The target is a SnoaL-like domain-containing protein.

Target sequence: MTALDPQTLVTAEVLGKLVDYFAADRHVTRVYAERAVEQFLVFLRAHVDTVTSEDFGMLLPDGSIGRVVPTLPVDAVWHSVLQHTVPYAAACEQIAGSFVHHIPILTEGMMDGTAVTFTLAALHATGYRVDMEFWHGEAEWCCPPGEPDFTGR

Starting minibinder: NKMKILEEVLILLKKMKKKGSENLIELLEEIIEKGLSDKEVEKKLKEFLKSDKNYLPITKILIKIMSN

Predicted complex (target, then binder):
């Protein structure tokens, strides 16, 4: 029952570029950057799994499809790698098959904890290693990914 | 360890203070206290899904975790 290695979600070339760019952009050690990027990749996989599968889609009471949300440390990776579109688009293609948009459109509803709890469960459901330092309740939570109809366009 | 995953989820549910979470919290507390097998946990979550719709997406994902 060993968790899958998040580094296998993308090619070594793509991983190396994302890690190097994030470490440089945020002035963190490469060791920390690698851990943070790994959790961002697991987050992308959880996003894909939850929006593309009828079995795992989160249907909110208003009929909309719920989304996984990043913590602030994971969102910091996302903001950084969004500035490096070639390796980011490659990672999105390798994990999701299409570009994943960052759209910060939810605020108060996301802070009631439903999306947070759903996200933690969704991360574990991917089967990839979840590093709780990036997901424990002391980390602040942020913005969901864009809706699927924005991907690949 | 699947039981540890349930414990982590329970911690977050308790922090939410969201109305309607009490029944799921109570179920997870019972599961953890009794140390139920993966199979029995899956069965209880499926029964819970039929009777409580407040946290349907979370319950569905927990069922998938237990079935793997």
């Amino acid at each position: 029952m060993t968790a899958l290695d998040p580094q296998t979600l993308v090619t070594a070339e793509v991983l190396g570029k994302l890690v190097d760019y994030f470490a440089a952009d945020r002035h963190v050690t490469r060791v920390y950057a690698e851990r943070a990027v790994e959790q961002f990749l697991v987050f992308l996989r959880a996003h894909v799994d939850t929006v593309t599968s009828e079995d795992f889609g989160m249907l909110l009471p208003d009929g909309s499809i719920g989304r996984v949300v990043p913590t602030l440390p994971v969102d910091a990776v996302w903001h950084s790698v969004l500035q490096h579109t070639v390796p980011y688009a490659a990672a999105c293609e390798q994990i999701a098959g299409s570009f994943v948009h960052h759209i910060p459109i939810l605020t108060e509803g996301m802070m009631d904890g439903t999306a947070v709890t759903f996200t933690l469960a969704a991360l574990h459901a991917t089967g990839y290693r979840v590093d709780m330092e990036f997901w424990h309740g002391e980390a602040e939570w942020c913005c969901p990914p864009g809706e699927p109809d924005f991907t690949g366009r | 360890n699947k039981m540890k995953i349930l414990e982590e989820v329970l911690i977050l549910l308790k922090k939410m203070k969201k109305k309607g979470s009490e029944n799921l919290i109570e179920l997870l507390e019972e599961i953890i206290e009794k140390g139920l097998s993966d199979k029995e946990v899956e069965k209880k979550l499926k029964e819970f899904l039929k009777s409580d719709k407040n946290y349907l997406p979370i319950t569905k994902i927990l069922i998938k975790i237990m079935s793997n």

All structures and binding outcomes here are predictions from modeled complexes, and none was measured.

## Trial 1

The binder took three changes: methionine 16 to phenylalanine, aspartate 38 to serine and leucine 56 to serine. Only Met16, in helix 1, had steady target contacts, with Gly113 and Thr114. The predicted result was an improvement in binding, and all three were carried forward. Phe16 lay against the target's Asp112 and Gly113, while neither serine made steady contact. A flat ring may suit the exposed backbone around a glycine, though the changes were not separated.

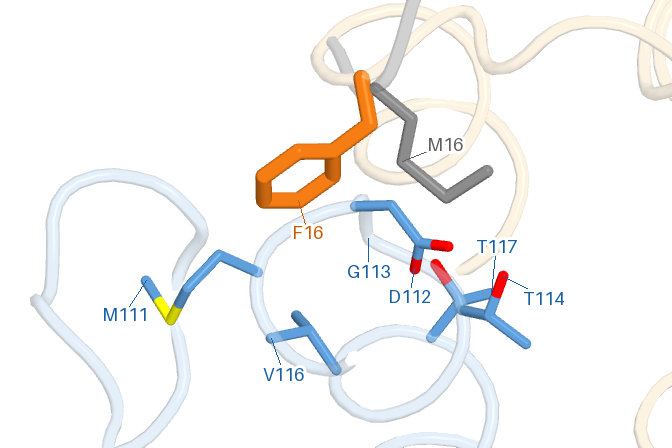
Methionine 16 to phenylalanine, with the old side chain gray, the new one orange, and target residues including Asp112, Gly113 and Thr114 blue. Here and below, any dashes link polar atoms that lie close in one sampled model; the text follows the consensus of the predictions, so the two can differ.

## Trial 2

Phenylalanine 16 to methionine came with lysine 18 to proline and proline 57 to lysine. On the target, Phe16 had touched Asp112 and Gly113, loop residue Lys18 had salt-bridged Asp112, and Pro57 in helix 4 had met Met58 and Phe118. The variant was predicted to perform on par with the best design so far and was not kept. Met16 touched the target's Gly113, Pro18 spanned Asp112 to Thr114, and Lys57 hydrogen-bonded to the Asp55 backbone. Gains and losses may have canceled.

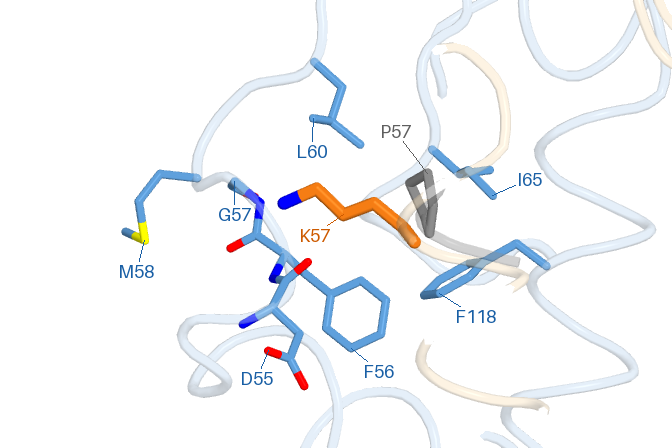
Proline 57 to lysine, near the target's Asp55, Met58 and Phe118.

## Trial 3

Helix 1 received isoleucine 5 to leucine, glutamate 8 to valine and phenylalanine 16 to tyrosine. Ile5 had rested on the target's His124, Glu8 had hydrogen-bonded to that histidine and touched Met132, and Phe16 had covered Asp112 and Gly113. The computed binding outlook was strongly negative. The binder could not be placed reliably, so no contacts explain the drop.

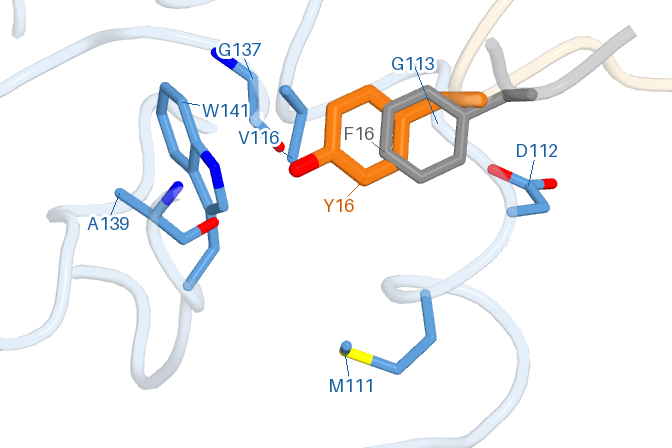
Phenylalanine 16 to tyrosine, overlaid on the earlier pose near the target's Asp112 and Gly113.

## Trial 4

This trial combined glutamate 8 to isoleucine, isoleucine 61 to tryptophan and lysine 64 to isoleucine. Glu8 had engaged the target's His124 and Met132. From helix 4, Ile61 had contacted the target's Phe56, Phe118, Ala121, Ala122 and Ala125, and Lys64 had touched Phe56. The modeled binder appeared to underperform the best design so far. It bound in a different pose, with Ile8 on the target's Thr117 and Phe118, Trp61 on Leu120, Ala121 and His124, and Ile64 without a steady partner. The bulky indole or the lost hydrogen bond may have displaced it.

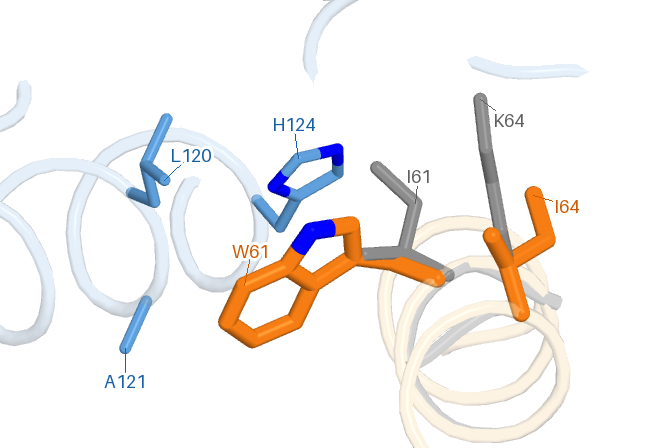
Isoleucine 61 to tryptophan and lysine 64 to isoleucine, with the old binder overlaid on the new pose near the target's Leu120, Ala121 and His124.

## Trial 5

The changes were phenylalanine 16 to tyrosine, tyrosine 55 to phenylalanine and isoleucine 58 to phenylalanine. On the target, Phe16 had met Asp112 and Gly113, loop residue Tyr55 had met Thr114, and Ile58 in helix 4 had met Thr117 and Phe118. Introducing them sharply decreased predicted affinity and left no dependable pose. Tyr16 also appeared in trial 3, making it a suspect, but it was never tested alone.

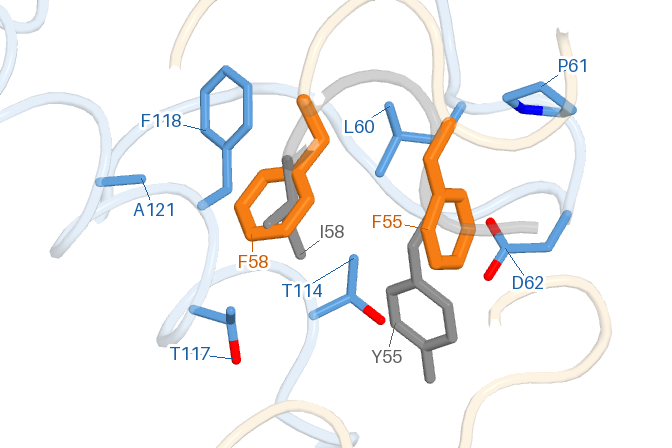
Isoleucine 58 to phenylalanine and tyrosine 55 to phenylalanine, near the target's Thr114, Thr117 and Phe118.

## Trial 6

Leucine 13 to tyrosine altered a helix 1 residue resting on the target's Thr117. The predicted result was a large loss of binding. Tyr13 still touched Thr117, and the binder's Lys60 gained a salt bridge to the target's Asp55. However, Tyr55 left the target's Thr114, and Lys60 and Ile61 left Phe56. The larger ring may have disturbed how the helices sat.

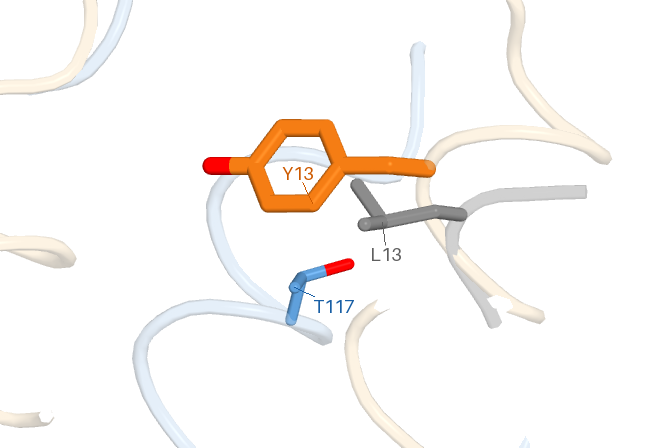
Leucine 13 to tyrosine, beside the target's Thr117.

## Trial 7

Lysine 18 to arginine replaced the loop residue that paired with the target's Asp112. In the prediction, this variant performed on par with the best design so far, which stayed in place. Arg18 touched Asp112 without a salt bridge, suggesting that the ion pair contributed little.

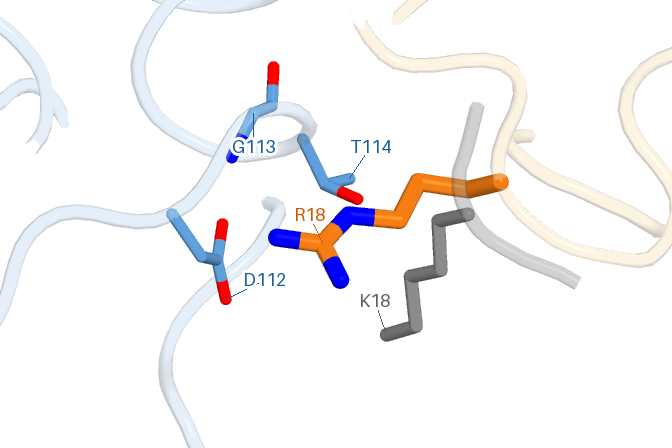
Lysine 18 to arginine, near the target's Asp112, Gly113 and Thr114.

## Trial 8

Glutamate 8 to lysine joined phenylalanine 16 to methionine and proline 57 to lysine. The old target partners were His124 and Met132 for Glu8, Asp112 and Gly113 for Phe16, and Met58 and Phe118 for Pro57. The predicted outlook for binding was very poor, and no trustworthy pose emerged. Met16 and Lys57 had been tolerated in trial 2, albeit with Pro18, so the charge reversal at position 8 was the likeliest cause.

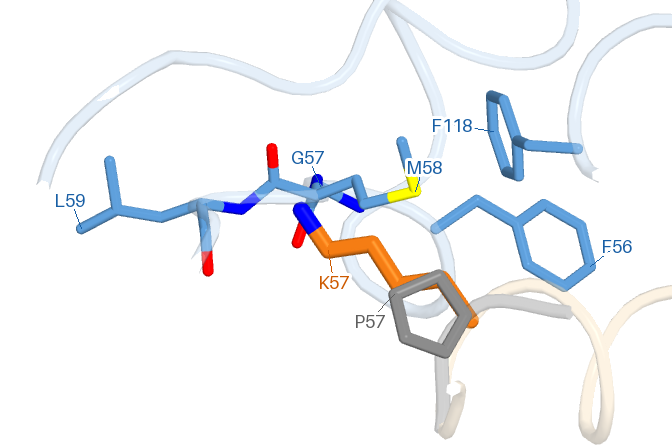
Proline 57 to lysine, overlaid on the earlier pose near the target's Met58 and Phe118.

## Trial 9

Glutamate 8 to asparagine shortened and neutralized the side chain that reached the target's His124 and Met132. With it in place, the modeled binder appeared weaker than the best design so far. Asn8 kept Met132 but lost the hydrogen bond, and the binder's Lys60 left the target's Phe56. Reaching the histidine probably required glutamate's length, its charge or both.

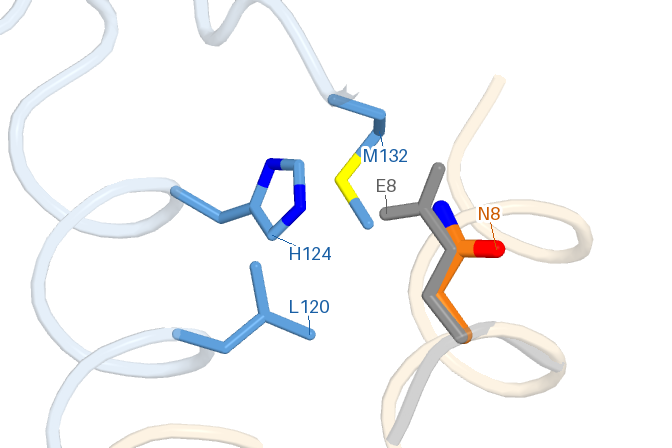
Glutamate 8 to asparagine, near the target's Leu120, His124 and Met132.

## Trial 10

Leucine 12 to arginine changed a helix 1 residue lying against the target's Val116 and Leu120. Introducing it decreased predicted affinity. Arg12 touched the target's Thr117 and Leu120 but not Val116, while the binder's Glu8 and Lys60 lost the target's Met132 and Phe56, respectively. A long, charged side chain probably suited this nonpolar patch poorly.

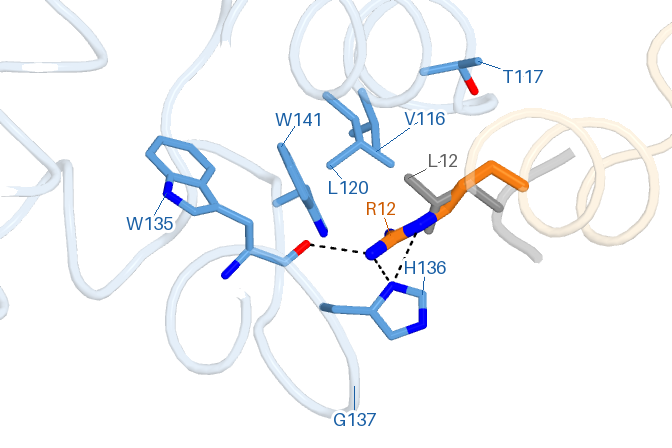
Leucine 12 to arginine, near the target's Val116, Thr117 and Leu120.

## Trial 11

Helix 1 took glutamate 8 to lysine, valine 9 to asparagine and leucine 12 to glutamate. On the target, Glu8 had held His124 and Met132, Val9 had grazed Thr117, Leu120 and Ala121, and Leu12 had covered Val116 and Leu120. The expected result was a severe loss of binding, with no reliable placement of the binder. Removing the carboxylate at position 8 while making two nonpolar positions polar plausibly spoiled this face of the helix.

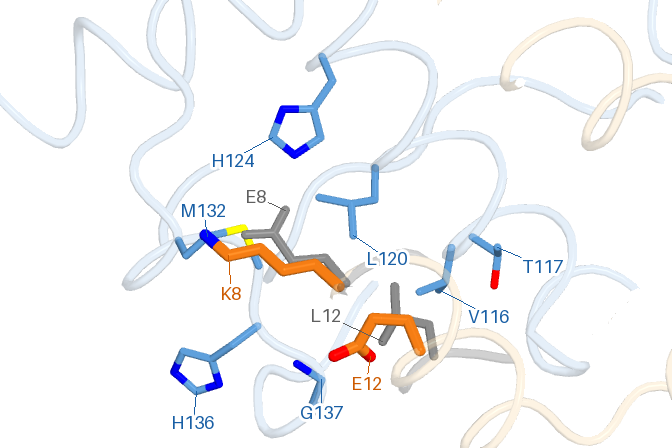
Leucine 12 to glutamate and glutamate 8 to lysine, overlaid on the earlier pose near the target's Val116, Leu120 and His124.

## Trial 12

Isoleucine 61 to leucine reshaped the helix 4 residue touching the target's Phe56, Phe118, Ala121, Ala122 and Ala125. The variant was predicted to perform better than the best design so far and was carried forward. Leu61 retained only Phe118, Ala121 and Ala122, and the binder's Lys15 gained a salt bridge to the target's Glu138. Leucine branches farther from the backbone and favors helices, so it may have seated the binder more comfortably.

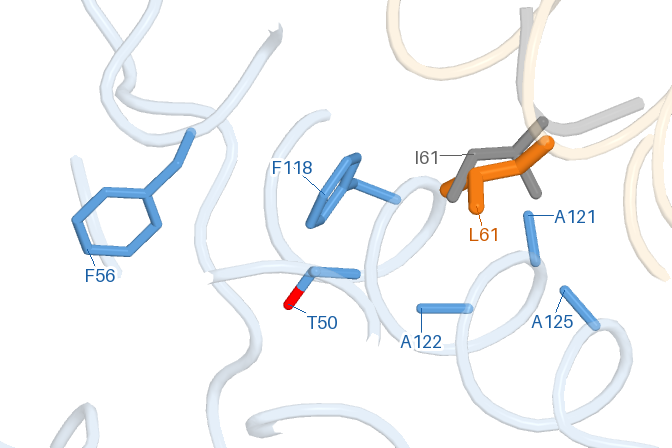
Isoleucine 61 to leucine, near the target's Phe56, Phe118, Ala121 and Ala122.

## Trial 13

Glutamate 8 to valine, now alone, replaced the partner of the target's His124 and Met132. The computed binding outlook was far worse than for the best design so far. Val8 only brushed the target's Leu120. The binder's Lys18 gained a salt bridge to the target's Asp62, and Asn68 a hydrogen bond to the target's Ala125 backbone, but these apparently could not replace glutamate's contacts.

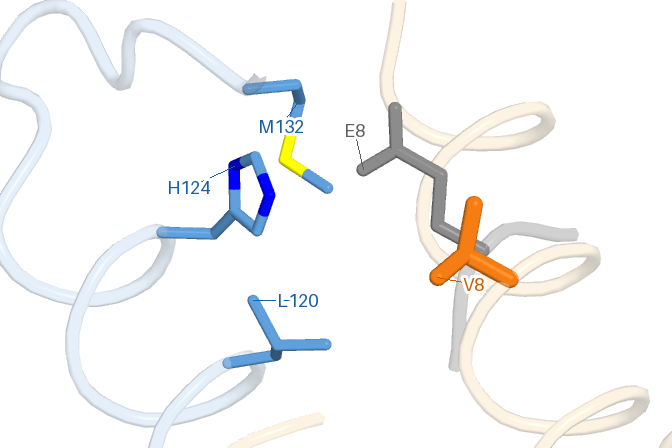
Glutamate 8 to valine, near the target's Leu120, His124 and Met132.

## Trial 14

Lysine 18 to proline, also alone, changed the loop residue salt-bridged to the target's Asp112. With it in place, the modeled binder appeared to outbind the best design so far, and the change was kept. Pro18 only skimmed the target's Asp112 and Thr114, so contacts did not explain the gain. Proline may have stiffened the loop in a useful shape.

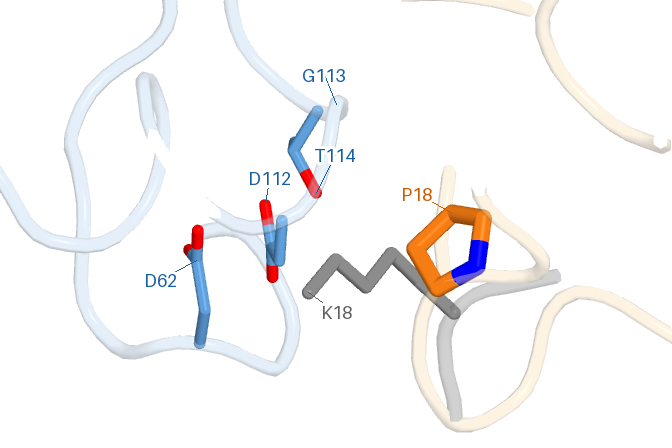
Lysine 18 to proline, near the target's Asp112, Gly113 and Thr114.

## Trial 15

Leucine 12 to tryptophan enlarged the side chain on the target's Val116 and Leu120. Introducing it greatly decreased predicted affinity. Trp12 kept both partners and reached the target's Gly137, so the added contact did not bring a better result. Taken with arginine's outcome, this suggested a site sized for leucine.

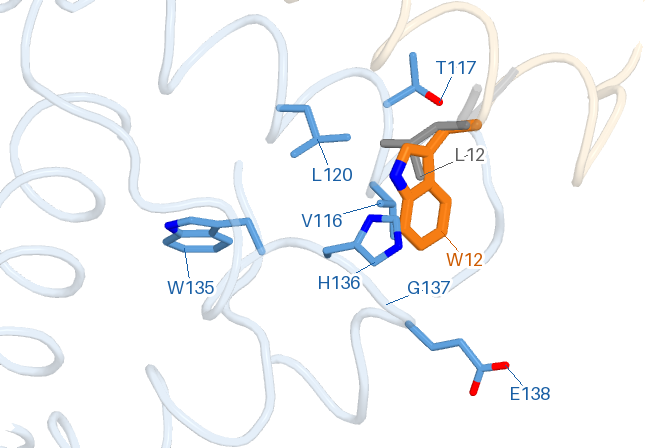
Leucine 12 to tryptophan, near the target's Val116, Leu120 and Gly137.

## Trial 16

Lysine 19 to tyrosine accompanied proline 57 to leucine and leucine 61 to phenylalanine. On the target, loop residue Lys19 had grazed Pro61, Pro57 had contacted Met58, Leu60 and Phe118, and Leu61 had covered Phe118, Ala121 and Ala122. The predicted result was a large loss of binding. Tyr19 settled on the target's Pro61, Leu57 traded Met58 and Leu60 for Asp55, and Phe61 added Ala125. The binder's Lys64 also reached Ala125, while its Ile65 left Ala121. Extra bulk may have shifted helix 4, though no single change could be blamed.

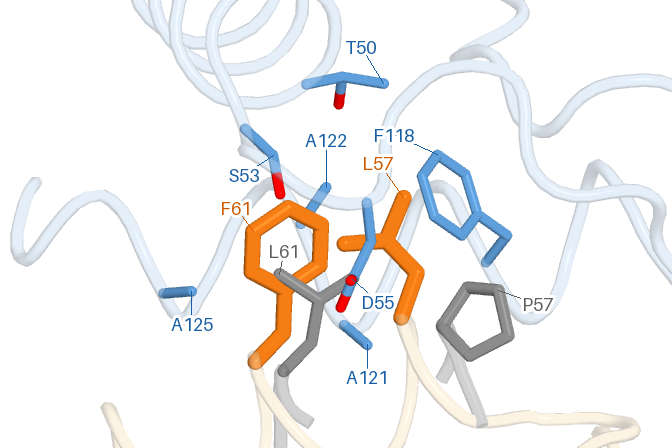
Leucine 61 to phenylalanine and proline 57 to leucine, near the target's Asp55, Phe118, Ala121 and Ala125.

The best design overall came from trial 14 and was predicted to bind far better than the start. It carried Phe16, Ser38 and Ser56 from trial 1, plus Leu61 and Pro18.

Final sequence: NKMKILEEVLILLKKFKPKGSENLIELLEEIIEKGLSSKEVEKKLKEFLKSDKNYSPITKLLIKIMSN

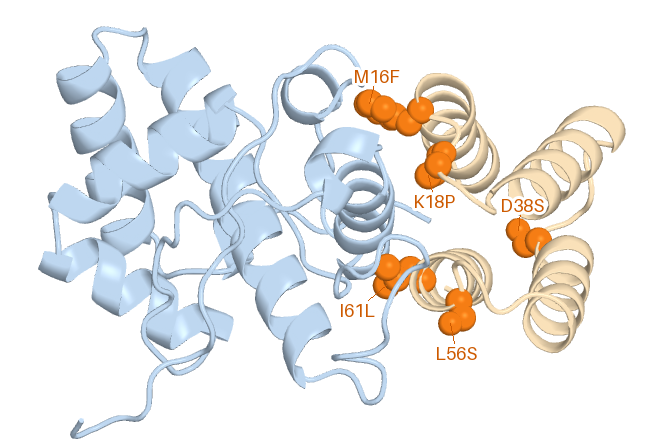
The final complex, with the target pale blue, the binder pale orange and side chains that differ from the start as orange spheres.

For this target, the predictions favor a binder that lays helices 1 and 4 along the target stretch from Asp112 to Ala125. In helix 1, they favor glutamate at position 8 to hydrogen-bond with the target's His124, leucine at 12 for Val116 and Leu120, and leucine at 13 for Thr117. Phenylalanine at 16 is a reasonable choice, though never isolated, and proline at 18 is preferred over a salt-bridging lysine. In helix 4, they favor leucine at 61, with the binder's Pro57, Ile58 and Ile65 completing a nonpolar face over the target's Phe118 and nearby alanines. They disfavor replacing Glu8, putting arginine at 12, or placing large rings at 12 or 13. Aromatics at 58 or 61 and tyrosine at 16 also look risky, although that evidence comes only from combined changes.